# Designing a nanobody against a Nocardia recombinase

The target is the resolvase/invertase-type recombinase catalytic domain-containing protein of *Nocardia farcinica*, possibly a single domain of it.

Target sequence: MTTAIGYIRQEHAGRDTDQLRALIEACAQRRGLDLAEIYIAELKEFMPLLVLLERMHTVHAQVVIAPTAEHIWSHRRAITEQAEMVIARPEQAWPHRHRWPLPDAVRTW

Starting nanobody, numbered sequentially: EVKLVESGGGLVQPGGSLRLSCAASGSISSFIGMGWYRQTPGKQRDLVADIDFGDSTEYGDSVKGRFTISRDNTKNTVYLQMNSLKPEDTAVYYCYGIDFNLKYYWGQGTQVTVSS

Computed backbone of the complex, before any changes:
Amino acid sequence: MTTAIGYIRQEHAGRDTDQLRALIEACAQRRGLDLAEIYIAELKEFMPLLVLLERMHTVHAQVVIAPTAEHIWSHRRAITEQAEMVIARPEQAWPHRHRWPLPDAVRTW
Amino acid sequence: EVKLVESGGGLVQPGGSLRLSCAASGSISSFIGMGWYRQTPGKQRDLVADIDFGDSTEYGDSVKGRFTISRDNTKNTVYLQMNSLKPEDTAVYYCYGIDFNLKYYWGQGTQVTVSS
């Protein structure tokens, strides 16, 4: 079973932390992923991407799941160099080593 | 309906500069990311530059140090300052935008020609 880690940035969570956790948990279940943990990057965390990457290596996560795009979008290139990136709502996934900024849908001009 | 409109393309001599603009029109509040891709005939599209809603930027390797992406205060208009232009920069430049629902929008493209 493929291992995933959840990622929430507190600055985008507002009052919704329980709801955001539920989005990640439901997404992992739908995709048949083993959700090892959910890392919540607190407001004081000054290098959340580095912490996330370290935790991914510790738990051997191959997938990162964010609840919505604003939590993860600024880190998308670094994350896809290491893992598949998934956004739970709307559900969409980018493979390991995705060629940014290509859309997931095919238009080749 | 949201439309992206590019402007600022044209013919320029090697070593010259151009500034491209791309504005979103229609009923949209913001993009999570905007940027530029270019297409040379017979080749795949190459990333030129991208900027996200937090002003994080990315550049294609061939344009780093020569091109600068920026955007206006409304975050619905993106600019590409192109300096030290070379013949290999000749291409159709396409603006794109990605909204917070992860829908992609493409412009129609603007021709940039770098030639003596």
């Amino acid at each position: 079973m493929t291992t995933a880690i959840g990622y929430i940035r507190q600055e985008h969570a507002g009052r919704d932390t329980d709801q955001l956790r539920a989005l990640i948990e439901a997404c992992a279940q739908r995709r048949g992923l083993d959700l090892a943990e959910i890392y919540i990057a607190e407001l004081k965390e000054f290098m959340p991407l580095l912490v996330l990457l370290e935790r991914m290596h510790t738990v051997h996560a191959q997938v990162v799941i964010a609840p919505t795009a604003e939590h993860i979008w600024s880190h998308r290139r670094a994350i896809t160099e290491q893992a598949e990136m998934v956004i739970a709502r709307p559900e969409q996934a980018w493979p390991h080593r995705h060629r940014w900024p290509l859309p997931d849908a095919v238009r080749t001009w | 309906e949201v439309k992206l409109v590019e402007s600022g393309g044209g013919l320029v001599q090697p070593g010259g500069s151009l500034r491209l603009s791309c504005a979103a029109s229609g009923s949209i509040s913001s993009f999570i990311g905007m940027g530029w891709y270019r297409q040379t005939p017979g080749k795949q599209r190459d990333l030129v530059a991208d900027i996200d809603f937090g002003d994080s930027t990315e550049y294609g390797d061939s344009v780093k140090g020569r091109f600068t992406i920026s955007r206006d205060n409304t975050k619905n208009t993106v600019y590409l300052q192109m300096n030290s232009l070379k013949p290999e920069d000749t291409a159709v430049y396409y603006c794109y935008g990605i909204d917070f629902n992860l829908k992609y929008y493409w412009g129609q493209g603007t021709q940039v020609t770098v030639s003596s």

All structures here, and every gain, loss or tie in binding, are computed rather than measured.

## Trial 1: D52H/Y104E

The binder's D52 (CDR2) rests against target S74, and its Y104 (CDR3) against target P103. The D52H/Y104E form is predicted to grip the target less tightly than the starting design. No reliable pose emerges, so either the bulkier histidine or the lost tyrosine ring could be responsible.

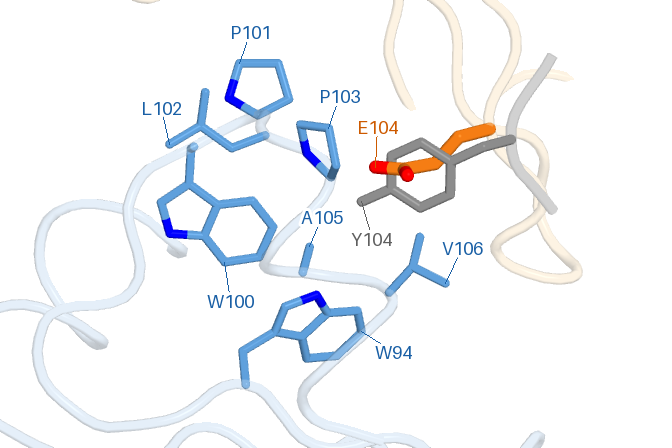
Y104E, with the old side chain gray, the new one orange, and target residues including W100, P101 and P103 blue. Only one of the repeated predictions is pictured each time, with dashes for its possible hydrogen bonds; the text follows the consensus of the predictions, so the two can differ.

## Trial 2: D50R/Y96D/L102F

The binder's D50 (CDR2) forms salt bridges with target R76 and R77. In CDR3, Y96 has no steady contact, while L102 nestles among target A69, W73, I87, P90, Q92 and W94. Under D50R/Y96D/L102F, predicted affinity falls sharply, and the pose is uncertain. Placing an arginine opposite two arginines probably turns attraction into repulsion.

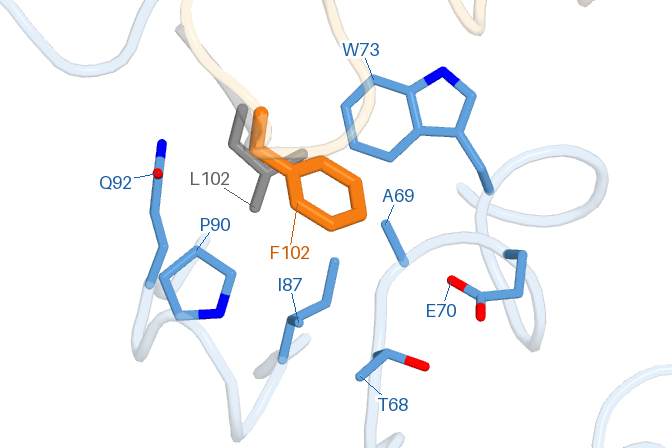
L102F, overlaid on the earlier pose, with target A69, W73, I87, P90 and Q92.

## Trial 3: I32M/I98W

The binder's I32 (CDR1) and I98 (CDR3) both lean on target W73, and I32 also meets A69. I32M/I98W seems to diminish modelled affinity greatly, leaving no dependable pose. A longer chain and a large ring may together crowd this helical surface.

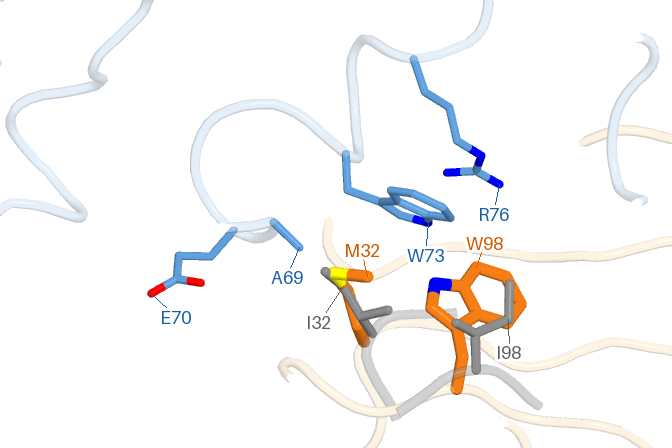
I32M/I98W beside target A69, E70, W73 and R76.

## Trial 4: Y96F/N101L

In CDR3, Y96 makes no lasting contact and N101 only grazes target P90. Y96F/N101L yields a binder predicted to grip far less firmly than the working design. It cannot be placed with confidence, and the sparse original contacts do not explain why.

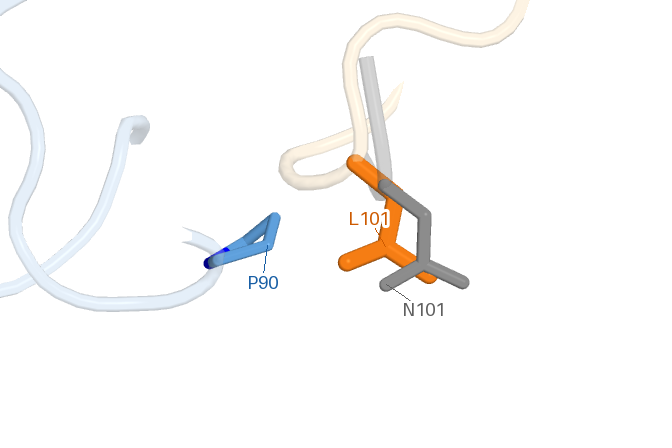
N101L near target P90.

## Trial 5: G33D/Y104E

The binder's G33 (CDR1) has no steady contact, and Y104 lies against target P103. In predicted binding, G33D/Y104E is an improvement, and it becomes the working design.

D33 packs against and hydrogen-bonds to target W73, and forms a salt bridge with R76. E104 has no steady partner, while framework Y37 gains a hydrogen bond to the target's P101 backbone and a contact with P103. The likeliest source of the gain is D33, which puts a short acid beside an indole and a positive charge, although it is not tested alone.

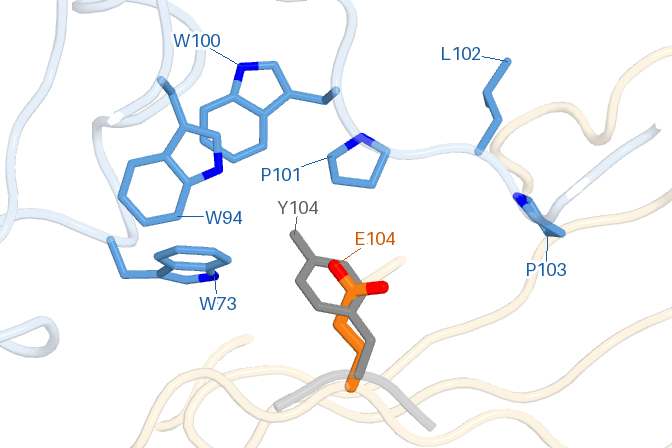
Y104E with target W100, P101 and P103.

## Trial 6: D50R/I98Q/E104K

The binder's D50 pairs with target R76 and R77, I98 sits against W73, and E104 lacks a regular partner. The expectation is that D50R/I98Q/E104K weakens binding severely. No trustworthy pose remains. Charge reversal at position 50 is again a suspect, and glutamine may be too polar to replace isoleucine against the tryptophan.

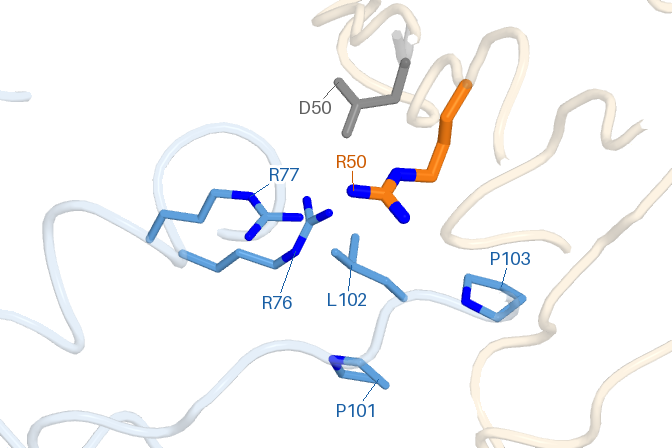
D50R facing target R76 and R77.

## Trial 7: D33N/D52N/F53L

The binder's D33 engages target W73 and R76. In CDR2, D52 brushes S74, and F53 lies against H12 and E70. The D33N/D52N/F53L form is predicted to grip much less tightly, with no settled pose. Asparagine keeps aspartate's shape but cannot form the R76 salt bridge, and leucine offers less flat surface than phenylalanine. Both losses may contribute.

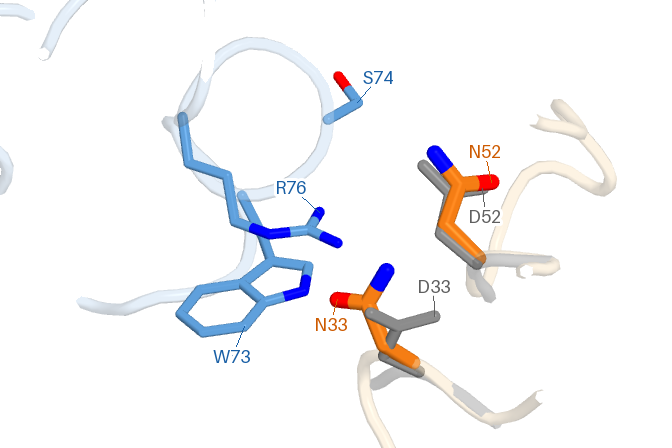
D33N/D52N, overlaid on the earlier pose, with target W73, S74 and R76.

## Trial 8: D52E/F53E

The binder's D52 lightly touches target S74, and F53 covers H12 and E70. Under D52E/F53E, computed affinity drops steeply and the placement becomes unreliable. Glutamate at position 53 would remove a ring and bring negative charge toward E70, a plausible double cost.

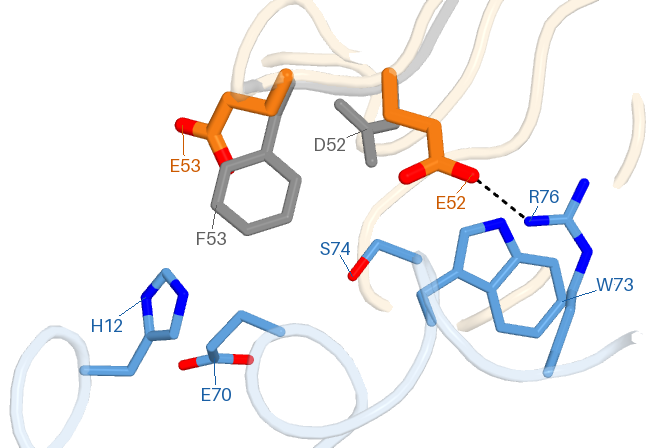
D52E/F53E near target H12, E70 and S74.

## Trial 9: D33E/D50F/F100I

The binder's D33 bonds to target W73 and R76, D50 pairs with R76 and R77, and F100 (CDR3) rests on E70. D33E/D50F/F100I seems to diminish predicted affinity markedly, and no clear pose is found. Phenylalanine cannot replace the salt bridges of D50, and the longer acid at position 33 may overshoot its partners.

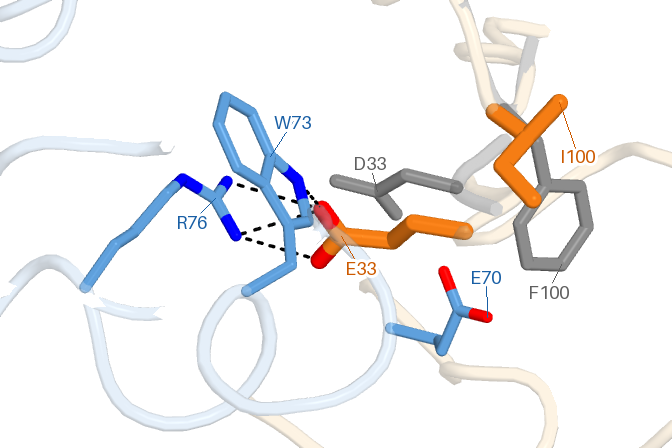
D33E/F100I with target E70, W73 and R76.

## Trial 10: D50G/F100G

The binder's D50 holds the two target arginines, while F100 contacts E70. D50G/F100G yields a binder expected to grip far less firmly than the working design. Its pose is unresolved. Glycine supplies neither charge nor packing surface, and it may also loosen the loops.

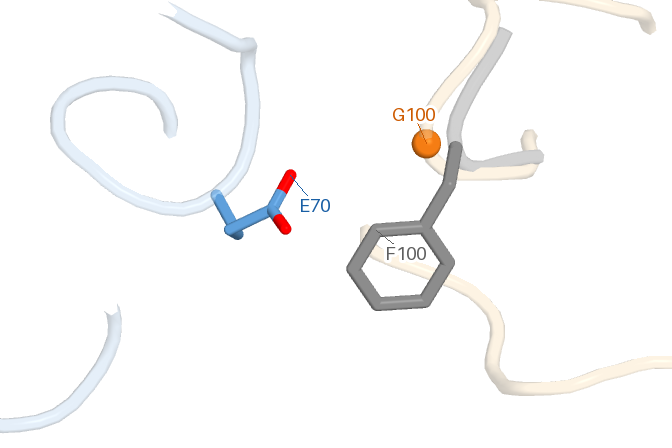
F100G beside target E70.

## Trial 11: E58N/L102E

The binder's E58 (CDR2) forms a salt bridge with target R77, and L102 sits among W73, I87, P90, Q92 and W94. In predicted binding, E58N/L102E is a long step backward, without a credible pose. The pair removes a salt bridge and places a charge in a largely nonpolar pocket, where shedding water is probably costly.

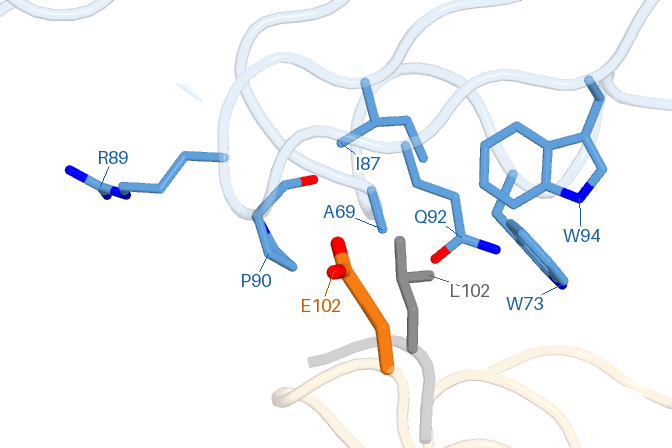
L102E, overlaid on the earlier pose, with target W73, I87, P90, Q92 and W94.

## Trial 12: I32L/D99N

The binder's I32 contacts target A69 and W73, while D99 (CDR3) has no stable contact. The prediction is that I32L/D99N strengthens binding, and both substitutions enter the working design.

L32 keeps the same partners and N99 gains none. Binder Y37 loses its hydrogen bond to target P101, and F100 its packing on E70, so the contacts do not account for the gain. Leucine may fit the helix better, or removing a charge may suit CDR3.

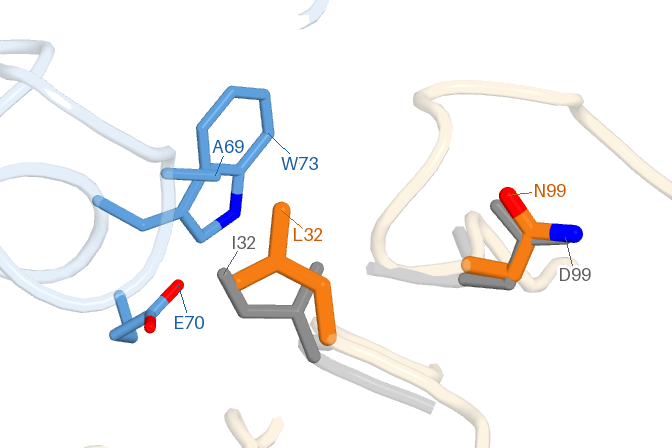
I32L/D99N with target A69, E70 and W73.

## Trial 13: D52N/F100M

The binder's D52 now skims target W73 and S74, and F100 skims E70 and P90. The D52N/F100M form is predicted to grip far less tightly, and its position on the target is uncertain. Such light contacts hardly explain the loss; these residues may help shape their loops.

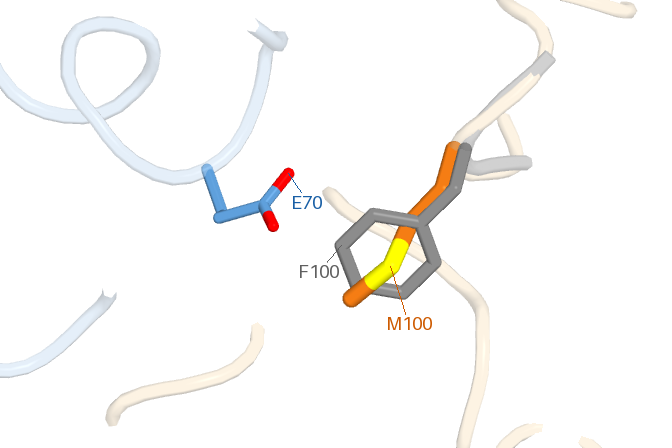
F100M near target E70.

## Trial 14: L32N/Y96L

The binder's L32 lies against target A69 and W73, and Y96 has no consistent partner. Under L32N/Y96L, modelled affinity goes down heavily, with no convincing pose. A polar amide probably suits the alanine and tryptophan surface poorly, though losing the ring at position 96 may also matter.

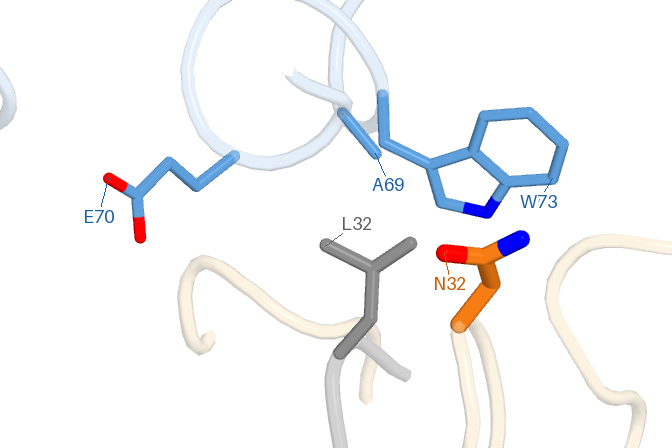
L32N beside target A69, E70 and W73.

## Trial 15: N101D/L102F

The binder's N101 grazes target P90, and L102 contacts I87, P90, Q92 and W94. N101D/L102F seems to leave predicted affinity about the same, so the working design stands.

D101 still only grazes P90, while F102 adds target A69 and W73 to its partners. Binder F100 regains E70, and framework W106 meets target V106. The pocket appears to accept a ring, but the extra contacts bring no net gain, perhaps because the new charge offsets them.

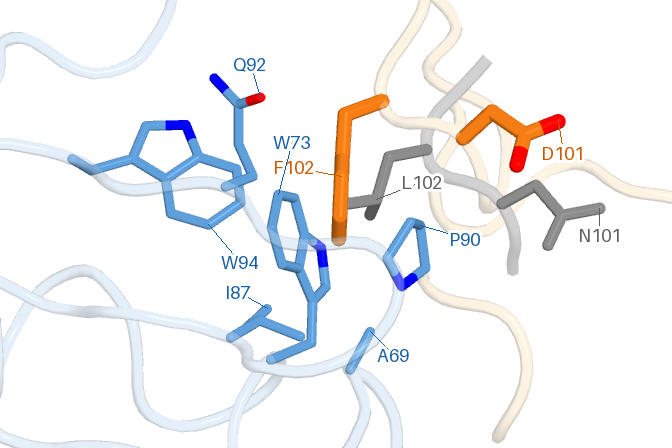
N101D/L102F with target A69, W73, I87, P90, Q92 and W94.

## Trial 16: Y96W/L102Y

The binder's Y96 makes no steady contact, and L102 occupies the pocket of target I87, P90, Q92 and W94. Y96W/L102Y yields a binder predicted to grip about as firmly as the working design, and it is not adopted.

W96 reaches target P101, and Y102 keeps the pocket contacts while hydrogen-bonding to the P90 backbone. Binder F100 and W106 again pick up target E70 and V106. The new bond may merely repay the cost of taking a hydroxyl out of water.

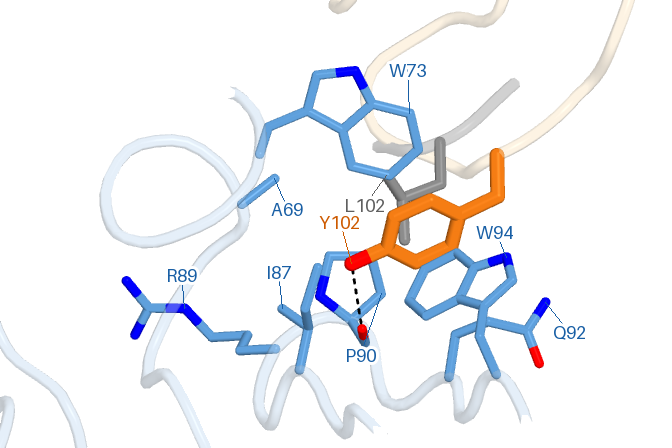
L102Y with target I87, P90, Q92 and W94.

## Trial 17: S56N/L102F/K103N

The binder's S56 (CDR2) just reaches target S74, L102 fills its pocket, and K103 (CDR3) has no lasting contact. In predicted binding, S56N/L102F/K103N is an improvement, and all three are carried forward.

N56 packs against S74, F102 adds A69 to the pocket contacts, and F100 returns to E70. N103 has no steady partner. Fuller packing may help, as may removing a lysine from a binder facing an arginine-bearing site. Since L102F also appears in a tie, it cannot take the credit alone.

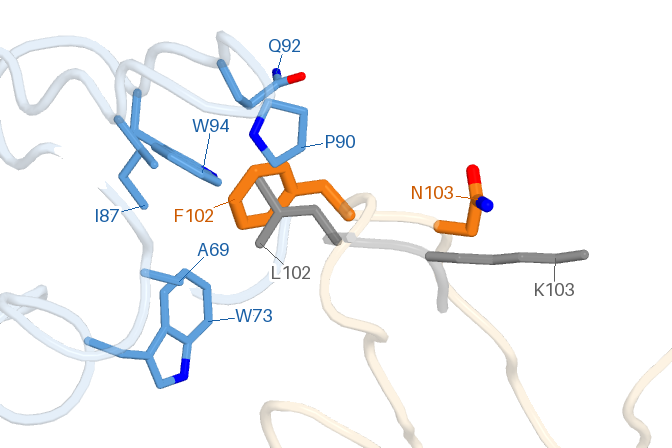
L102F/K103N with target A69, I87, P90, Q92 and W94.

## Trial 18: F53S/F102L/E104Y

The binder's F53 contacts target H12 and E70, F102 fills the pocket, and E104 brushes P101. The expectation is that F53S/F102L/E104Y weakens binding greatly. No secure pose results. L102 and Y104 both occur in the starting design, which does adopt a pose, so suspicion falls mainly on the lost ring at position 53.

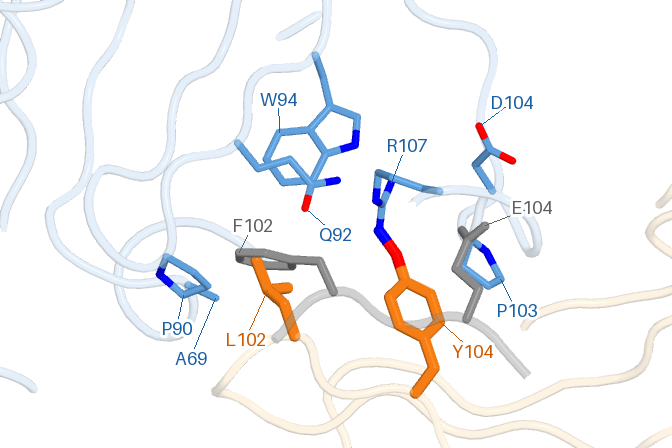
F102L/E104Y with target P90, Q92, W94 and P103.

## Trial 19: F53M/Y96S

The binder's F53 spans target H12 and E70, and Y96 now rests on P101. The F53M/Y96S form is predicted to grip much less tightly and is set aside.

M53 keeps E70 but loses H12, and S96 no longer holds P101. Binder F100 also leaves E70, although F102 gains W73. Removing two aromatic rings probably costs packing on separate parts of the site.

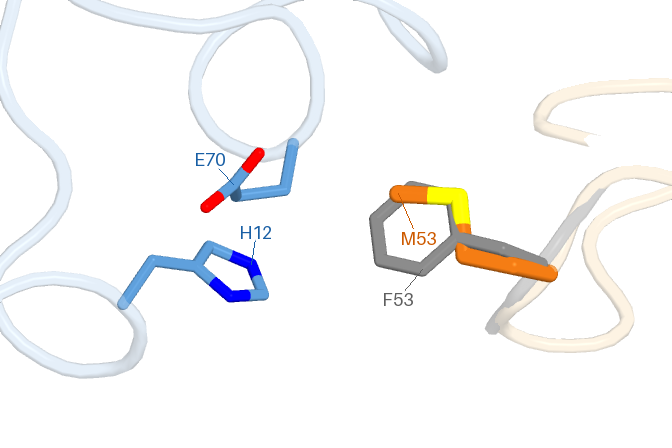
F53M beside target H12 and E70.

## What the target wants from a binder

The best design comes from trial 17 and carries I32L/G33D/S56N/D99N/L102F/K103N/Y104E. It has a confidently modelled interface and is predicted to bind far better than the start.

Final sequence: EVKLVESGGGLVQPGGSLRLSCAASGSISSFLDMGWYRQTPGKQRDLVADIDFGDNTEYGDSVKGRFTISRDNTKNTVYLQMNSLKPEDTAVYYCYGINFNFNEYWGQGTQVTVSS

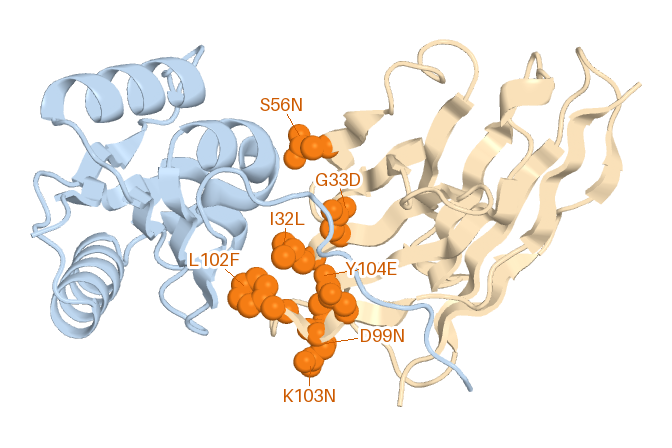
The final complex, with the target pale blue, the binder pale orange, and side chains that differ from the start as orange spheres.

The predictions favor acidic side chains facing the target's arginines: binder D33 at R76, D50 at R76 and R77, and E58 at R77. Beside these, they favor medium-sized aliphatic residues against target W73, supplied by binder L32 and I98. Position 102 suits a hydrophobic residue in the pocket of target I87, P90, Q92 and W94, where leucine, phenylalanine and tyrosine are all accommodated.

Aromatic rings are favored at binder position 53 against target H12 and E70, at 100 against E70, and at 96 against P101. Binder N56 adds contact with target S74. In the framework, Y37 and Q44 hydrogen-bond to target R77 and R99 respectively, and Y37 and W106 rest on P101.

The predictions argue against removing or reversing the acids that face the arginines, placing polar residues at binder positions 32 and 98, burying charge at 102, or giving up the rings at 53 and 100. Every variant that replaces D52 also fares worse, despite its light contact. Because all substitutions come in combinations, these preferences remain inferences about individual positions.